User: How does this antibody Fv sit on its target, a STAS/SEC14 domain-containing protein from Colwelliaceae?

Target: MGEHGTYSVLLEGELLNINLSGMFNDLATNSLCQLIEAQIESLNGQRFFILLNCIDYQGSTPEAHDISNQHALWLKQQNCVASAIVYKQNFYFNIAKSQQPALSKSKKRKEFFNMQAAKGWLVSLF

Starting design: VH: QVQLVQSGAEVKKPGASVKVSCKAFGYTFTSYFMHWVRQAPGQGLEWVGWIRPSDGKTNYAQKFQGRVTMTRDTSISTAYMELSRLRSDDTAVYYCARLSLDELALDIWGQGTMVTVSS VL: DIQMTQSPSSVSASVGDRVTIACRASESIDDDLNWYQQRPGKAPQLLIYAASTLESGVPSRFSGSGSGTDFTLTINSLQPEDFATYYCQQDYLSPQTFGGGTKLEIK

The two are predicted to dock like this:
Amino acid sequence: MGEHGTYSVLLEGELLNINLSGMFNDLATNSLCQLIEAQIESLNGQRFFILLNCIDYQGSTPEAHDISNQHALWLKQQNCVASAIVYKQNFYFNIAKSQQPALSKSKKRKEFFNMQAAKGWLVSLF
Amino acid sequence: QVQLVQSGAEVKKPGASVKVSCKAFGYTFTSYFMHWVRQAPGQGLEWVGWIRPSDGKTNYAQKFQGRVTMTRDTSISTAYMELSRLRSDDTAVYYCARLSLDELALDIWGQGTMVTVSS
Amino acid sequence: DIQMTQSPSSVSASVGDRVTIACRASESIDDDLNWYQQRPGKAPQLLIYAASTLESGVPSRFSGSGSGTDFTLTINSLQPEDFATYYCQQDYLSPQTFGGGTKLEIK
Repeated sequence: MGEHGTYSVLLEGELLNINLSGMFNDLATNSLCQLIEAQIESLNGQRFFILLNCIDYQGSTPEAHDISNQHALWLKQQNCVASAIVYKQNFYFNIAKSQQPALSKSKKRKEFFNMQAAKGWLVSLF
Repeated sequence: QVQLVQSGAEVKKPGASVKVSCKAFGYTFTSYFMHWVRQAPGQGLEWVGWIRPSDGKTNYAQKFQGRVTMTRDTSISTAYMELSRLRSDDTAVYYCARLSLDELALDIWGQGTMVTVSS
Repeated sequence: DIQMTQSPSSVSASVGDRVTIACRASESIDDDLNWYQQRPGKAPQLLIYAASTLESGVPSRFSGSGSGTDFTLTINSLQPEDFATYYCQQDYLSPQTFGGGTKLEIK
């Protein structure tokens, strides 16, 4: 079966921009996580920030949550200064959080409901 | 019963290599990171590195970079740590330890493997 | 690397005593601090994680506190089985680092 869900990952200086859209299966989740890890590894331990856009994110299949959890544990051990996560609706965030406990244990994580607020907060921490 | 069982003690000459094994029982091996920690006689604990068994990704303490290799064989739920170019100050007990998912700490430890490096 | 400094390096105490052990981080680690107990000749065992949360099966006479850079482990009403070496460890950043240990000896 092919990947379900679409994403983009762009590293701009110290800011890792991640955009998610649609419903993610295990294949797309694995591809996304591998790409994120490769981008962070290219920083060779340099500190970084994450802006995660989940406005069009519609959830993940149960098969994807183990992959996401192992990625979250990996990420917690990286030099991330802060993460801003943007949801359209609190409902989708609460479902994801309850199914992926390691995801909720990231350093300096803050949730927003619009991109401008999230970017403003991250810039204030530069 | 969740446990980690390590290979037996090793005596090595300076310049040799040693490979310590750590077999996991009672849990899904690929779901948890495996850490390696050593303790020289009469000394404290020193972190060596970790391996993510699902894909084999590793991270090593800078002190060991270039001399340590961590691997795993998922078919037998076993992690390995190989340390090369041994010196007398590598004499230590080497522990494997599992990273807890919920606690984010090292919750299960192997019994330790004594590695003695002497001429 | 984040350095972890424990004090004292050793302490002598009697059964029934209250003992406090300190751990200081070289920079803020929020509450990402674990405590381990190591009895002589044995592997370490997790005692406390997230600065203050007791691992399952750990007696309530153990408690942890602190955040940021300054942390303590307290043992109320010391028992014979508590004579061991205690280590703190940060899991905030790689490399994860341990304190030098505090040896708790019977008086």

Reply: It lies mainly against helices. I mark binder residues HC (heavy chain) or LC (light chain) and leave target residues unprefixed, numbering each chain sequentially.

HC F33, HC W50 and HC L101 cover the L73 and W74 patch, with HC W50 also hydrogen-bonding to Q77. HC R52 and HC K57 form salt bridges to E37, the latter also to E41. HC D102 and HC L104 meet K105, while LC Y92 reaches K107. These structures and all changes in binding are computed, not measured.

User: What does HC R52L do?

Reply: The arginine, in CDR-H2, pairs with E37 and leans on W74. The mutant is predicted to bind far worse, so the start remains the working design. No reliable pose emerges, but leucine cannot form a salt bridge, which probably explains the drop.

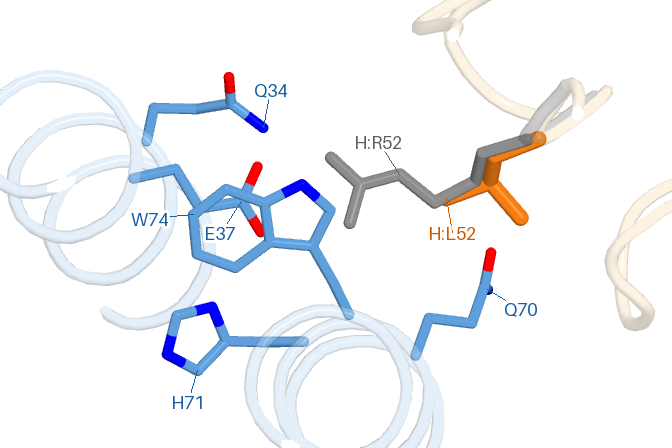
HC R52L overlaid on the earlier pose near E37 and W74, with the old side chain gray, the new one orange and target residues blue. The close-ups each come from a single predicted structure, whose polar contacts are dashed; some don't hold up in repeat predictions, and the text doesn't count them.

User: And LC L93I?

Reply: This CDR-L3 leucine rests against N79. The swap is predicted to be harmless but no help, and is not kept. Isoleucine, similarly sized and nonpolar, still meets N79, though HC K57 slips off W74.

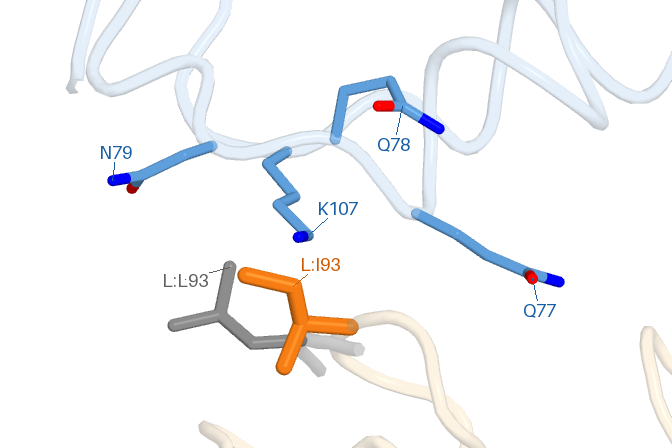
LC L93I beside Q77, Q78, N79 and K107.

User: What about LC D30S?

Reply: The CDR-L1 aspartate only grazes K108. Predicted affinity is about the same, so it stays. Serine makes no lasting contact, suggesting this edge contributes little. Elsewhere, hydrogen bonds to Q77 and N79 appear while some CDR-H3 packing is lost.

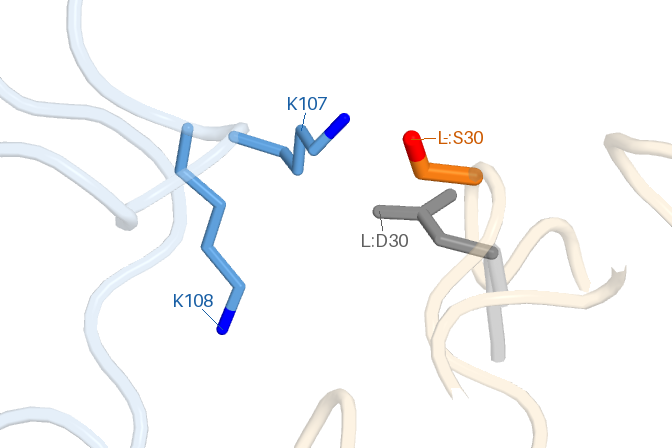
LC D30S near K107 and K108.

User: How does HC H35Y fare?

Reply: The CDR-H1 histidine scarcely reaches Q77. This mutant outperforms the start in silico and becomes the working design. The longer tyrosine hydrogen-bonds to Q77, a plausible source of the gain. Other shifts may matter too: HC L99 settles against Q77 and HC S54 against Q70, while CDR-H3 loses contacts with K105.

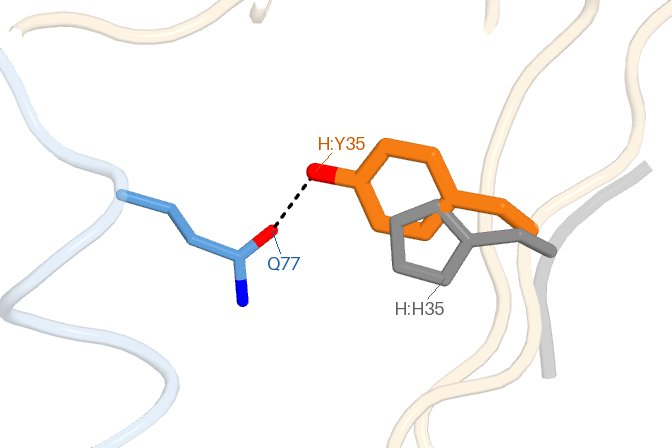
HC H35Y beside Q77.

User: What happens with HC S54Y?

Reply: That CDR-H2 serine now lies against Q70. The swap is predicted to be helpful and is carried forward. Tyrosine spans both I67 and Q70, so its ring probably helps by covering more of the helix. HC D55 also gains a hydrogen bond to Q34, and HC E103 a salt bridge to K76, although HC Y35 loses its bond to Q77.

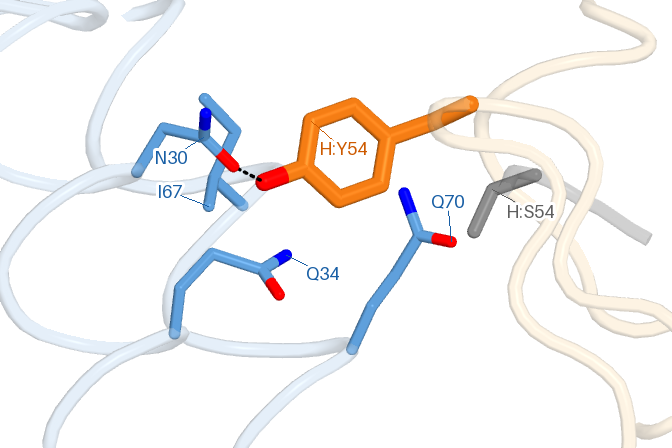
HC S54Y among N30, Q34, I67 and Q70.

User: And HC W50T?

Reply: This CDR-H2 tryptophan presses against W74. The mutant scores far below the working design and is dropped. It cannot be placed confidently on the target. Threonine is presumably too small to replace a broad aromatic surface.

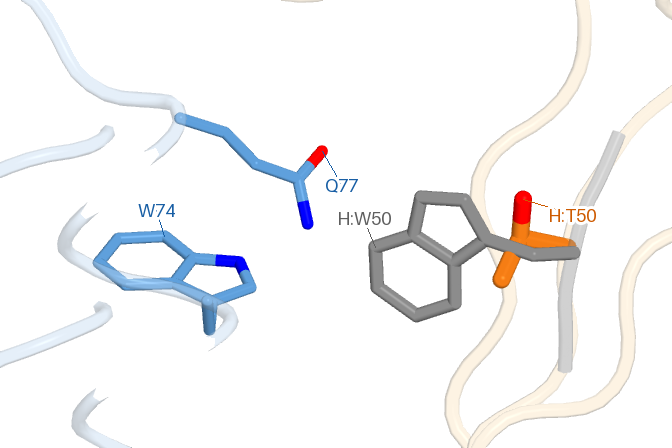
HC W50T overlaid on the earlier pose near W74 and Q77.

User: What does HC L101R do?

Reply: The CDR-H3 leucine hydrogen-bonds to N69 through its backbone. Predicted affinity is far higher with arginine, which joins the working design. The same backbone bond persists, so the contacts do not explain the gain. Longer-range attraction to nearby D66 is possible, though no salt bridge appears.

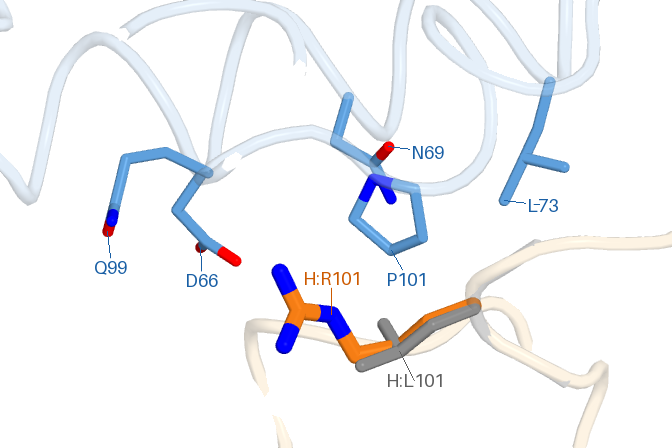
HC L101R among D66, N69, L73, Q99 and P101.

User: What about HC R101Q?

Reply: This replaces the arginine whose backbone bonds to N69. The mutant underperforms by a wide margin in silico, so arginine stays. Glutamine only brushes N69, L73 and A102, and HC L104 leaves L73, although HC Y35 regains its bond to Q77. A polar but neutral side chain seems insufficient here.

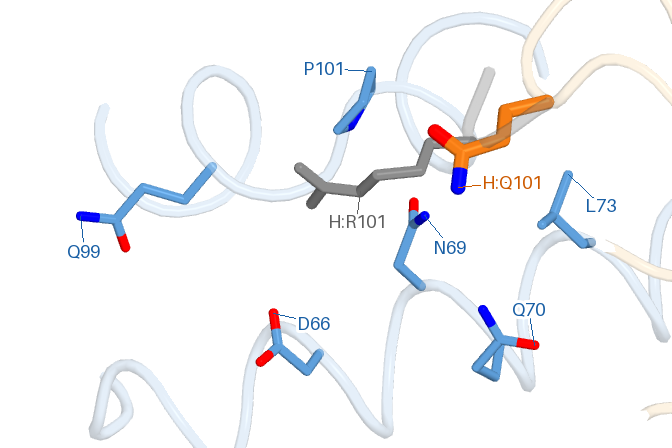
HC R101Q among D66, N69, Q70 and L73.

User: How about HC E103L?

Reply: This CDR-H3 glutamate forms salt bridges with K76 and K105. Predicted binding hardly moves, and the swap is not adopted. Leucine lies against K105, so packing may make up for the charge pairs, or those pairs may be worth little.

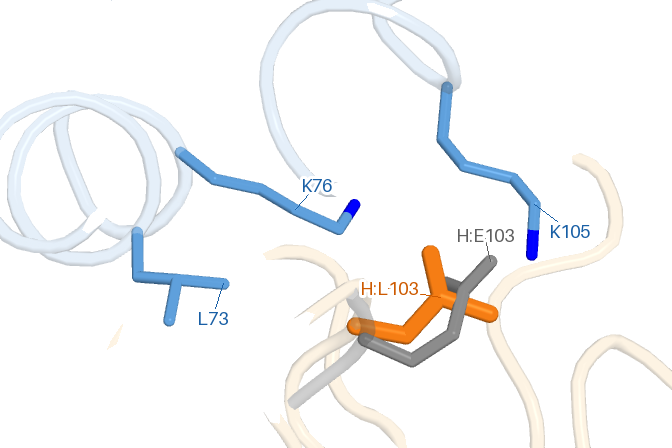
HC E103L near L73, K76 and K105.

User: And HC K57R?

Reply: The CDR-H2 lysine bridges E37 and E41 and touches W74. The mutant scores about level with the working design, which stands. Arginine keeps the salt bridges and rests on E37 instead of W74, suggesting that either positive side chain suits these glutamates.

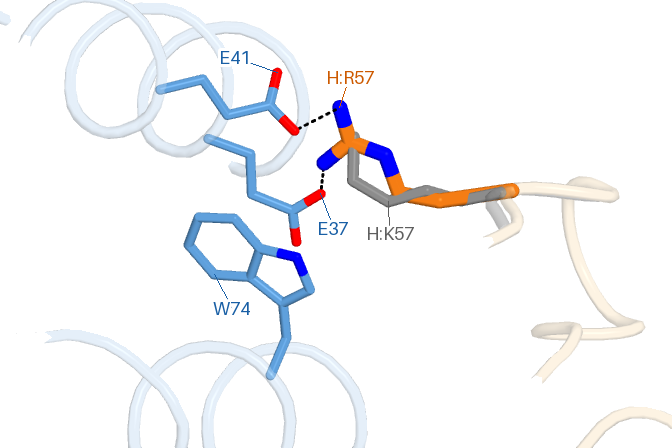
HC K57R beside E37, E41 and W74.

User: What comes of HC R101Y?

Reply: The arginine's contact is still its backbone bond to N69. The swap is predicted to be very harmful and is discarded. Tyrosine lies against L73 and K105, but the N69 bond disappears, as do CDR-H1 contacts with D66 and Q70. The ring may shift the binder, at a cost that new contacts with W74 and K107 do not repay.

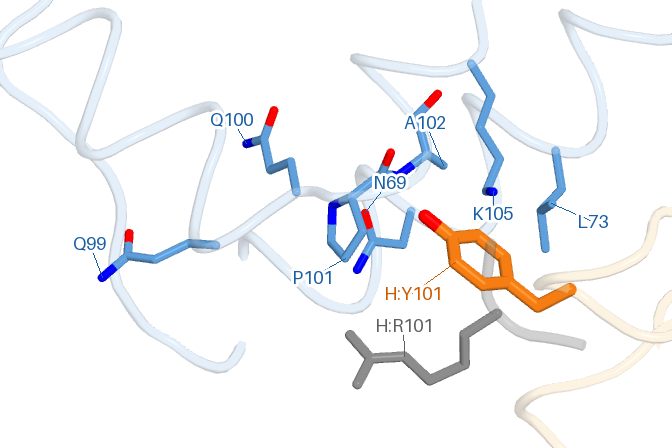
HC R101Y among N69, L73, P101 and K105.

User: What about LC L93N?

Reply: In the working design, this leucine just skims Q77 and Q78. The swap is predicted to be neutral and is left out. Asparagine finds no stable partner, and HC K57 loses its W74 contact. With isoleucine also tolerated, the position looks peripheral.

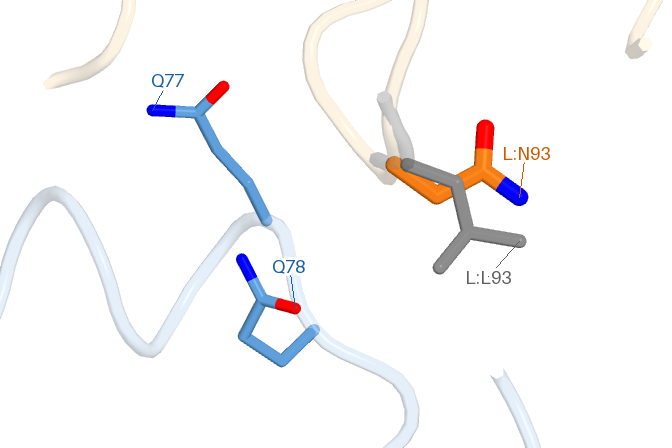
LC L93N near Q77 and Q78.

User: How does HC R52L fare in the current working design?

Reply: The arginine still pairs with E37. Predicted affinity is again far lower, so it stays. As before, the mutant has no dependable pose, and the swaps adopted since apparently cannot cover for this salt bridge.

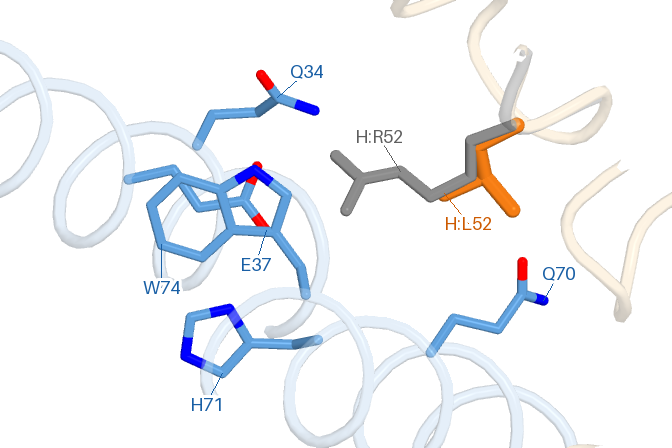
HC R52L overlaid on the working design's pose near Q34, E37, H71 and W74.

User: And HC E103W?

Reply: This removes the glutamate paired with K76 and K105. The mutant performs about the same in silico and is not kept. Tryptophan leans on K76, while HC Y54 trades Q70 for N30. As with leucine, packing against a lysine seems an adequate substitute for the charge.

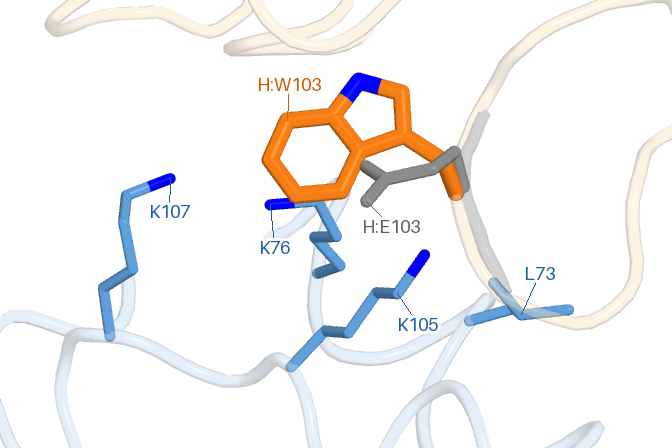
HC E103W near L73, K76, K105 and K107.

User: What does HC N59L do?

Reply: The CDR-H2 asparagine makes only glancing contact with Q77. Predicted affinity is essentially unchanged, and the working design stands. Leucine's contact is just as faint, which probably explains the tie.

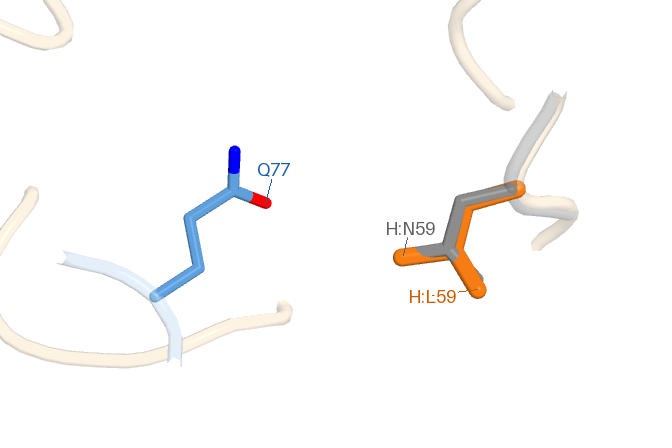
HC N59L beside Q77.

User: Which design is best overall?

Reply: The one carrying HC H35Y/S54Y/L101R, which is predicted to bind far better than the start and has a confidently modelled interface.

Final design: VH: QVQLVQSGAEVKKPGASVKVSCKAFGYTFTSYFMYWVRQAPGQGLEWVGWIRPYDGKTNYAQKFQGRVTMTRDTSISTAYMELSRLRSDDTAVYYCARLSRDELALDIWGQGTMVTVSS VL: DIQMTQSPSSVSASVGDRVTIACRASESIDDDLNWYQQRPGKAPQLLIYAASTLESGVPSRFSGSGSGTDFTLTINSLQPEDFATYYCQQDYLSPQTFGGGTKLEIK

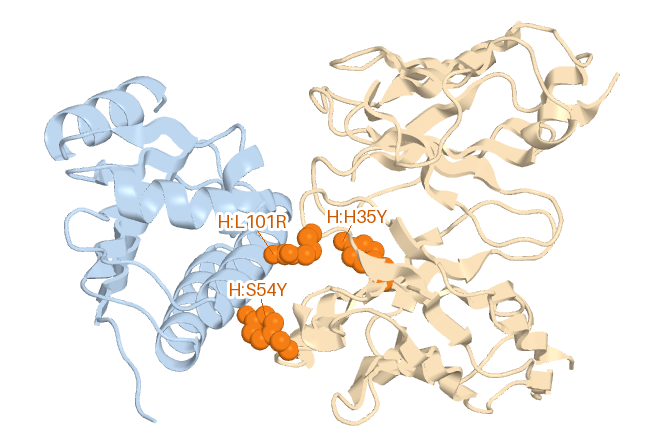
The final complex, with the target pale blue, the binder pale orange and HC H35Y/S54Y/L101R as orange spheres.

User: What does this target want from a binder?

Reply: The predictions favor aromatic cover of the helix running through I67, Q70, L73, W74 and Q77: tryptophan at HC 50 and tyrosines at HC 35 and HC 54, although HC Y35 ends without a steady contact. They also favor positive charge facing E37 and E41, with arginine at HC 52 and lysine or arginine at HC 57. At HC 101, arginine scores far above leucine, glutamine and tyrosine, for uncertain reasons.

HC F33 and HC L104 add packing, and LC D31 and LC D32 pair with K107, but no swap tests them. HC 59, HC 103, LC 30 and LC 93 tolerate the swaps tried without gain. The changes to avoid, by these predictions, are trading HC R52 for a nonpolar residue, shrinking HC W50 and replacing HC R101 with a neutral side chain.